The nanobody covers a mostly helical surface of a DUF86 domain-containing protein from Actinomycetes, where hydrophobic side chains lie among charged ones and an adjoining loop. All structures here are models, so every effect on binding is a prediction rather than a measurement.

Target: MSISDRDRATLQDILAFGREAEDLVSRGRSTYDSDVMLQRAAQMICLSLGEAAKRLSDEVMQAHPGIRFRMMVALRDKVAHGYQILDTQVIWDTIATAVPADIAKVRNLL

Starting nanobody: QVQLVESGGGLVQAGGSLRLSCAASESIFDTYNMGWFRQAPGPEREFVATILLIPGLIYYRNSVKGRFTISRDNAKNTVYLQMNNMKPEDTAVYYCAAYSGLSRRPFDGSAYWGQGTQVTVSS

Computed backbone of the complex, before any changes:
């Protein structure tokens, strides 16, 4: 089963956002807690991952059930439509503990 | 339309235990975070425990850590709150919520709420 050019480009975007998350996490939790710009960048990375995952075809998602694309779509937080209160602990836990496993699986796909 | 029904509330002595259940009318665990909130006399519902859609992300209010445990049974569309070593300050109406977002609490009117179950802890 070949991956379309559009889906391949989208998967590459997901990997790029994954590298940004890894970079941010490598700066450490203490730095993240004290830097509002890093906190907003982490939120933006989560939204970007979710938006990219929404662009993937159903074909790719169904062909690779071991990759949790539905969880990636859920990273697109509806916070941008609500009170805009940033839950910085949940966002950190997301990019530091949840995202890396799925990014590794996407990397192995390509 | 998601409907949430809480049960398991009641009167318990200080130091006792209760288990709350929240049954959802349809399968929601691949779509929503699930949480327990409570309201004593006063204007706000306070966060108690939340199990997020993202696996492994579970959060507790500090005052209940080590005493309360949130869990879920996907086959039964049910979320539980096991409350141990209960204290009079745990007295409240407990509400189950289903909501989206990367947060320990719902944003504005996008959440589904149950009708609540009274928990009373006597000394």

Residues are numbered sequentially along each chain, not by an antibody scheme. All substitutions are in the nanobody, and each design is compared with its parent, the best design so far.

## Design 1

Would Ile54 to Leu, Tyr59 to His and Gly101 to Leu disrupt binding to the target?

Result: Yes, predicted binding is severely disrupted. In the parent's CDR2, Ile54 rests on target Met71 and Leu75, while Tyr59 lies against target Gln89 and Val90 and hydrogen-bonds to Asp93. Gly101 in CDR3 only grazes the target. The variant has no reliable pose, so the cause cannot be singled out.

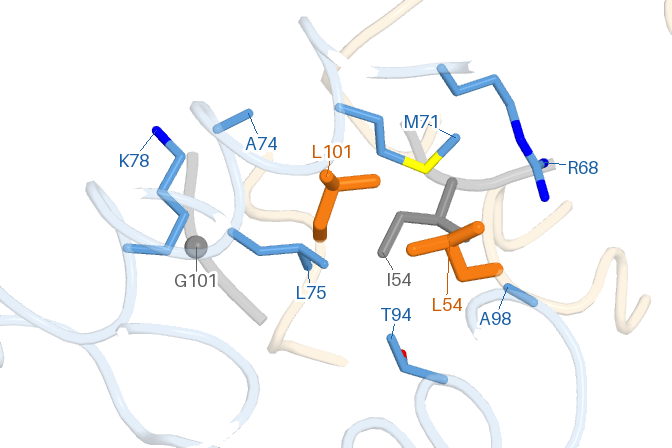
Ile54 to Leu and Gly101 to Leu near target Met71, Leu75 and Lys78, with old side chains gray, new ones orange and target residues blue. These views use one predicted model apiece and draw its polar contacts as dashes; only those that persist from model to model count as bonds in the text.

## Design 2

Is binding preserved, improved or reduced following Asp108 to Tyr?

Result: Greatly reduced in the prediction. Asp108 in CDR3 has no steady target contact, yet with tyrosine the model cannot place the nanobody confidently. The contacts do not explain this.

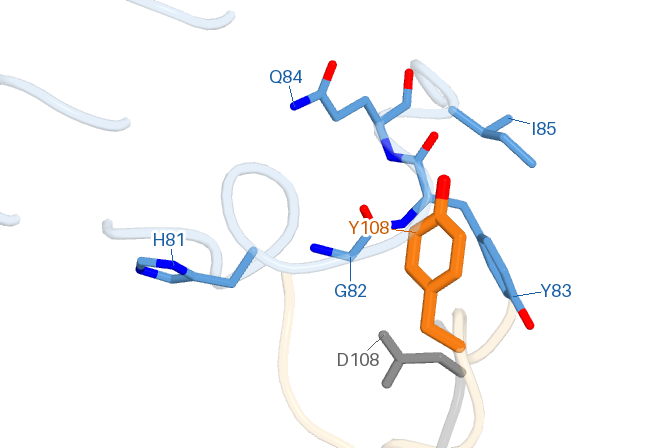
Asp108 to Tyr, laid onto the parent's pose, near target His81, Tyr83 and Ile85.

## Design 3

What is the predicted effect of Leu52 to Ser on binding?

Result: Negative, and strongly so. Leu52 in CDR2 sits against target Val90, and with serine no dependable pose emerges. A small polar side chain probably cannot replace this hydrophobic contact.

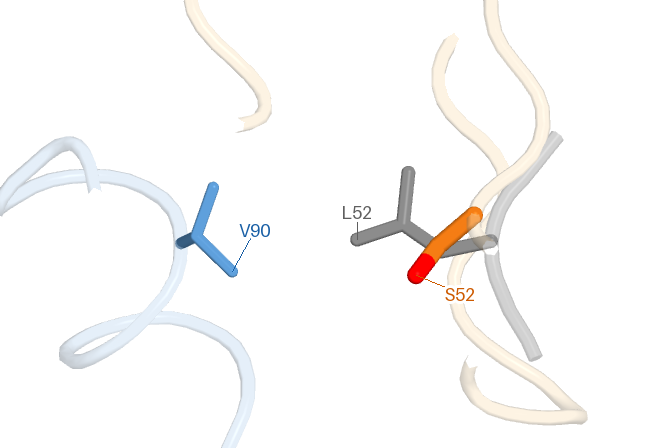
Leu52 to Ser beside target Val90.

## Design 4

Would Tyr32 to His disrupt binding?

Result: No, it enhances predicted binding. Neither side chain at this CDR1 position steadily touches the target, leaving the gain unexplained. This design becomes the parent.

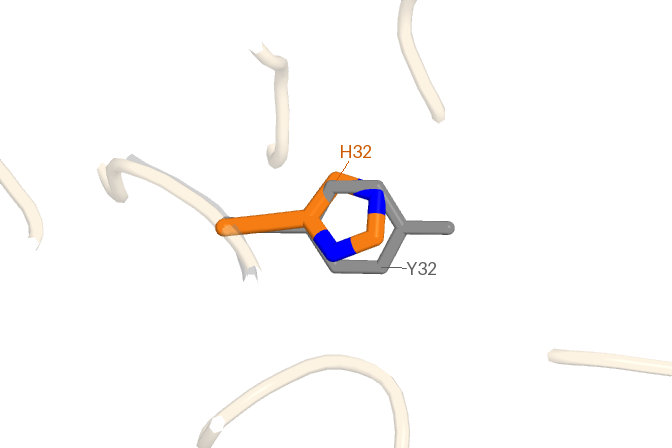
Tyr32 to His, with no target residue close enough to draw.

## Design 5

Is binding preserved, improved or reduced following Thr31 to Tyr, Leu102 to Val and Ser103 to Asn?

Result: Sharply reduced, the model predicts, with no reliable pose. Thr31 makes no lasting contact and Ser103 only slight ones, but Leu102 reaches target Cys46, Leu75 and Ile91. The shorter valine may fill that hydrophobic site poorly, though it is not tested alone.

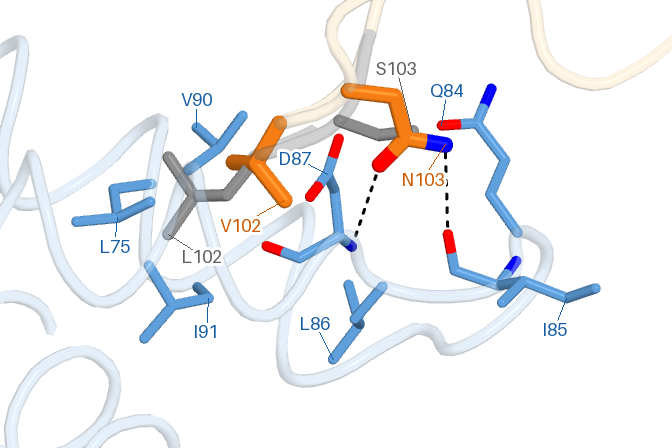
Leu102 to Val and Ser103 to Asn near target Leu75, Asp87 and Ile91.

## Design 6

How do Asp30 to Ser, Leu53 to Ser and Arg104 to Pro affect predicted binding?

Result: Negatively, by a wide margin, and the pose becomes uncertain. Asp30 and Leu53 make little or no contact. Arg104 in CDR3 forms a salt bridge and a backbone hydrogen bond with target Asp87, and another hydrogen bond to Gln89. Proline lacks both the charge and a backbone NH, making it the likeliest cause.

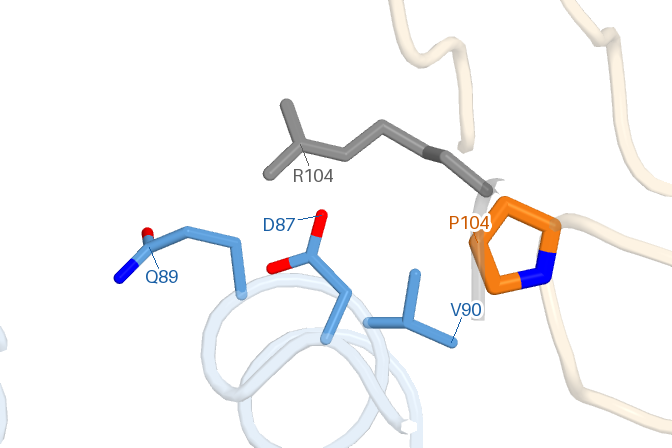
Arg104 to Pro near target Asp87, Gln89 and Val90.

## Design 7

Would Pro55 to Glu disrupt binding?

Result: Yes, modeled binding is badly disrupted. Pro55 in CDR2 brushes target Arg68 and Met71. Glutamate only brushes Arg68 and forms no salt bridge. A charge may be unwelcome beside the methionine, but such faint contacts hardly explain so large a loss.

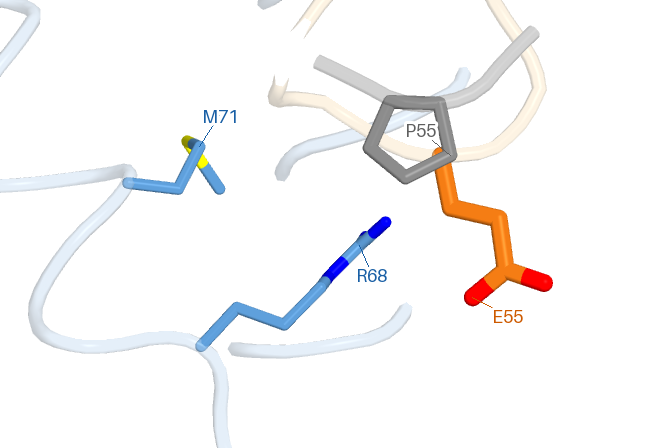
Pro55 to Glu near target Arg68 and Met71.

## Design 8

Is binding preserved, improved or reduced following Leu53 to Val, Arg104 to Leu and Phe107 to Ile?

Result: Much reduced, as computed. Val53 remains marginal, and Ile107 gains contact with target Gly82 and Ile85. Leu104 lies against target Asp87 and Val90 without arginine's salt bridge or hydrogen bonds, and Ile54 leaves target Met71. The added packing apparently cannot offset these losses.

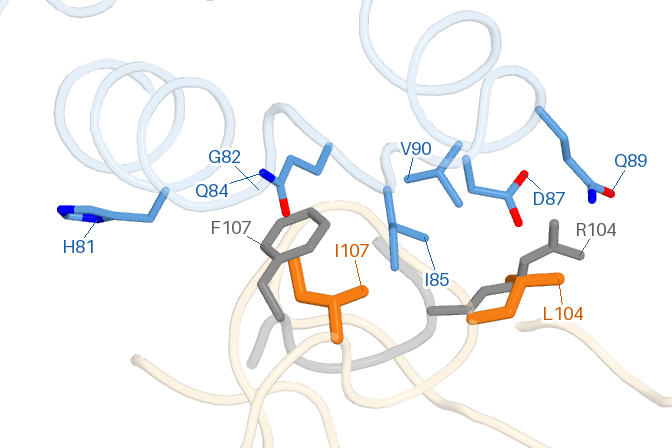
Arg104 to Leu and Phe107 to Ile near target Gly82, Ile85, Asp87 and Val90.

## Design 9

What is the expected effect of Leu53 to Tyr, Ser103 to Phe and Arg104 to Ser?

Result: Negative, heavily so, and no convincing pose remains. Two lightly engaged positions receive bulky rings, while position 104 loses the charge that pairs with target Asp87. Either crowding or the lost pairing could be responsible.

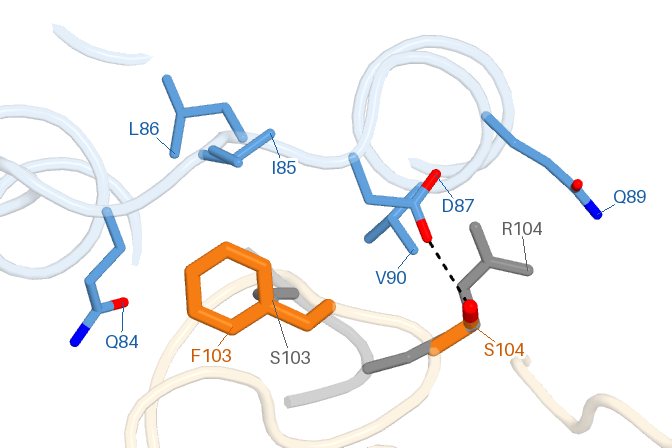
Ser103 to Phe and Arg104 to Ser near target Ile85, Asp87 and Gln89.

## Design 10

Would Ser100 to Asp disrupt binding?

Result: Yes, predicted binding weakens. Ser100 in CDR3 has no steady contact, whereas aspartate forms a salt bridge with target Lys78. Meanwhile Ile54 loses its contact with target Met71. A new ion pair need not be a net gain, perhaps because exposed charges are already well satisfied by water.

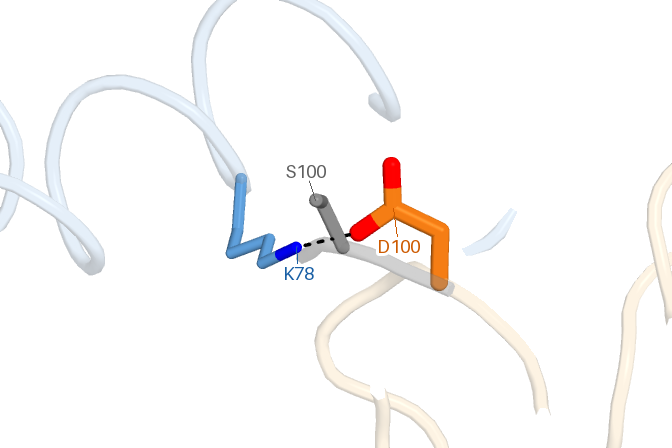
Ser100 to Asp beside target Lys78.

## Design 11

Is binding preserved, improved or reduced following Tyr59 to Arg, Gly101 to Ala and Ser103 to Asp?

Result: Steeply reduced in the model, which finds no trustworthy pose. Arginine removes the ring that covers target Gln89 and Val90 and hydrogen-bonds to Asp93. Asp103 brings a negative charge near target Asp87, and Ala101 may stiffen CDR3. Any of these could contribute.

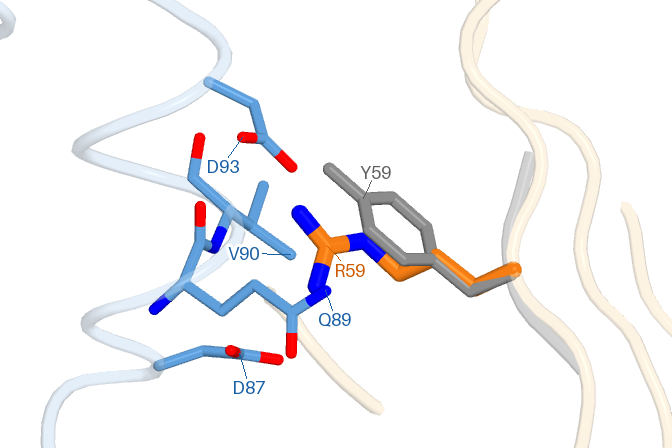
Tyr59 to Arg, laid onto the parent's pose, near target Gln89, Val90 and Asp93.

## Design 12

What do Pro55 to Thr, Ser100 to Asp and Ser103 to Arg do to predicted binding?

Result: The effect is positive. Thr55 makes a backbone hydrogen bond to target Arg68 and touches Ala98. Asp100 pairs with target Lys78, which Ile54 now contacts in place of Met71. Arg103, replacing a barely engaged serine, hydrogen-bonds to the backbone of target Ile85 and lies against Asp87. Since Asp100 alone is unfavorable, the gain probably depends on one or both of its companions. All three carry forward in the new parent.

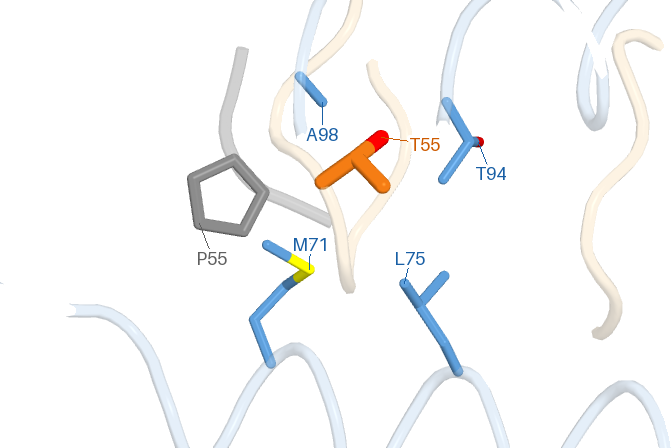
Pro55 to Thr near target Met71, Thr94 and Ala98, with the parent laid onto the new pose.

## Design 13

Would Thr55 to Pro, Asp100 to Ser and Arg104 to Pro disrupt binding?

Result: Yes, a severe disruption is predicted. Pro55 keeps the bond to target Arg68 and adds contacts with Met71 and Thr94. However, Ser100 gives up the salt bridge to target Lys78, Pro104 merely rests on Asp87, and Phe107 leaves Ile85. The CDR3 losses seem to dominate.

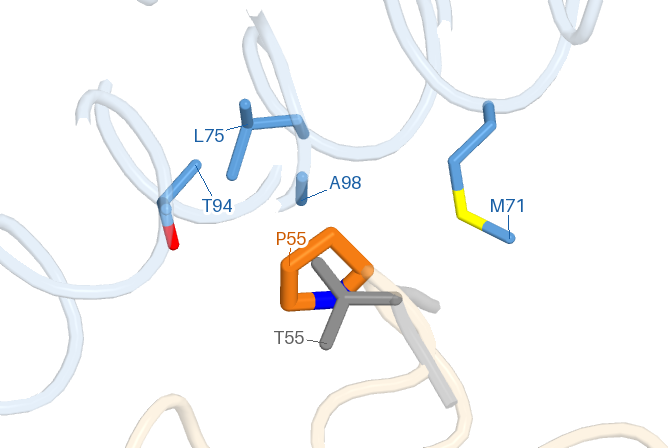
Thr55 to Pro near target Met71, Thr94 and Ala98.

## Design 14

Is binding preserved, improved or reduced following His32 to Tyr, Leu52 to Ile and Thr55 to Pro?

Result: Improved, according to the model. Tyr32 makes no steady contact, and Ile52 touches target Val90 more lightly than leucine does. Pro55 retains the backbone bond to target Arg68 and spreads over Met71, Thr94 and Ala98, while Tyr59 gains contact with Gln89. Proline's broader packing is a plausible reason, but is not isolated. This design becomes the parent.

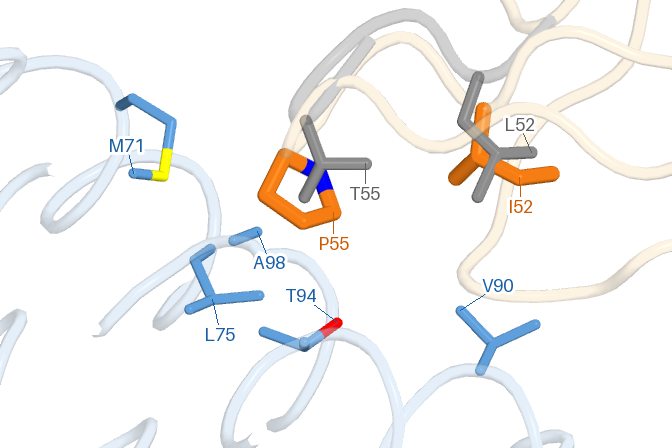
Leu52 to Ile and Thr55 to Pro near target Met71, Val90, Thr94 and Ala98.

## Design 15

What is the computed effect of Leu102 to Gly?

Result: Negative, markedly so. Leu102 nestles among target Leu75, Lys78, Val79, Leu86 and Val90, and its backbone hydrogen-bonds to that of Asp87. Glycine loses all of this. Arg103 also loses its bond to target Ile85, and Arg104 its backbone bond to Asp87, suggesting that leucine anchors this whole stretch of CDR3.

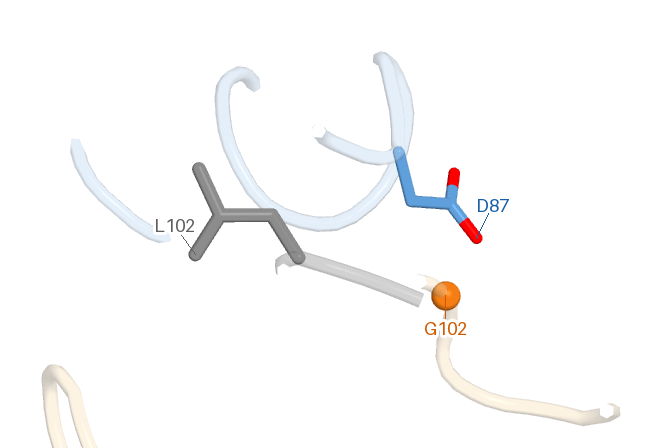
Leu102 to Gly near target Asp87, with the parent laid onto the new pose.

## Design 16

Would Thr31 to Glu, Tyr59 to Leu and Leu102 to Val disrupt binding?

Result: Yes, predicted binding falls a long way. Glu31 loses threonine's faint contact with target Lys78. Leu59 still touches target Val90 and Asp93 but has no hydroxyl for hydrogen bonding. Val102 makes backbone bonds to target Ile85 and Asp87, yet no longer reaches Leu75 or Val79. Hydrophobic character alone appears insufficient, although the blame cannot be divided.

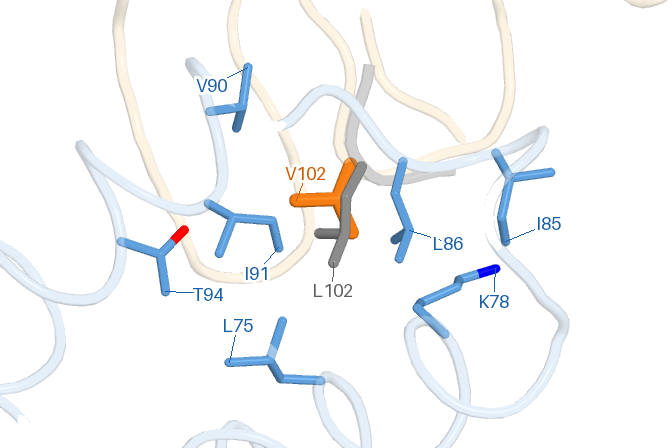
Leu102 to Val near target Leu75, Lys78, Leu86 and Val90.

## Design 17

Is binding preserved, improved or reduced following Arg103 to Ser, Arg104 to Pro and Pro106 to Tyr?

Result: Greatly reduced in the prediction. Removing both arginines eliminates their hydrogen bonds to target Ile85, Asp87 and Gln89, along with the Asp87 salt bridge. Tyr106 gains a contact with target Ile85, which seems too little to compensate.

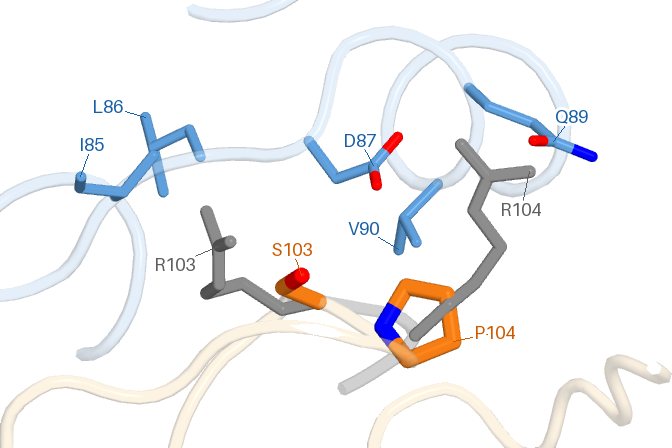
Arg103 to Ser and Arg104 to Pro near target Ile85, Asp87 and Gln89.

## Design 18

What is the modeled effect of Leu57 to Thr, Leu102 to Glu and Arg103 to Tyr?

Result: Negative, by a large margin, and the nanobody shifts. Thr57 loses leucine's contact with target Asp93, and Glu102 leaves the hydrophobic site, where a charge would probably be costly to bury. Tyr103 trades the bond to target Ile85 for a backbone bond to Asp87 and contact with Gln89.

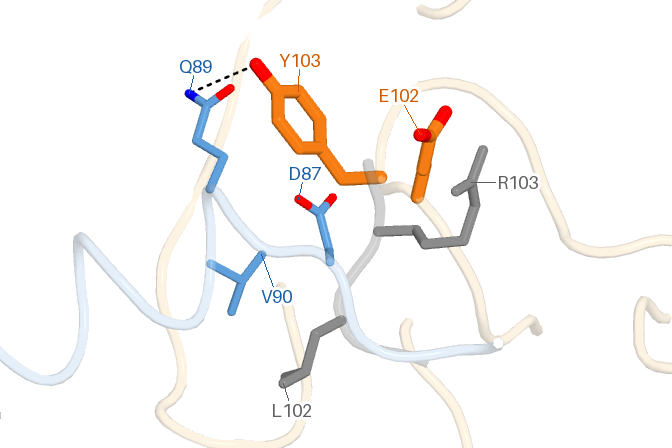
Leu102 to Glu and Arg103 to Tyr near target Asp87, Gln89 and Val90, with the parent laid onto the new pose.

## What the predictions favor

Design 14 is the best overall, with a confidently modeled interface and far better predicted binding than the start. Its net substitutions are Leu52 to Ile, Ser100 to Asp and Ser103 to Arg.

Final nanobody: QVQLVESGGGLVQAGGSLRLSCAASESIFDTYNMGWFRQAPGPEREFVATIILIPGLIYYRNSVKGRFTISRDNAKNTVYLQMNNMKPEDTAVYYCAAYDGLRRRPFDGSAYWGQGTQVTVSS

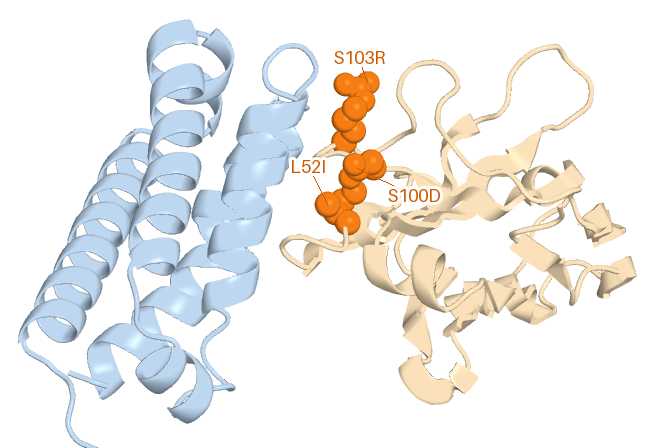
The final complex, with the target pale blue, the nanobody pale orange and side chains that differ from the start as orange spheres.

In CDR3, the predictions favor leucine at 102, filling the site around target Leu75, Val79, Leu86 and Val90. They favor arginine at 104 for target Asp87 and Gln89, although its replacements all come with other substitutions. Arg103, bonded to the target's Ile85 backbone, and Asp100, paired with its Lys78, are supported only in combination.

In CDR2, they favor hydrophobic side chains: leucine or isoleucine at 52 near target Val90, and Ile54 and Pro55 over the Met71 patch. Leu57 rests on target Asp93, and Tyr59 supplies both a ring for packing and a hydrogen bond to that aspartate.

The models argue against shrinking or charging position 102, removing Arg104 or Tyr59, and placing serine at 52, glutamate at 55 or tyrosine at 108. They also discourage accepting a new contact at the cost of established ones.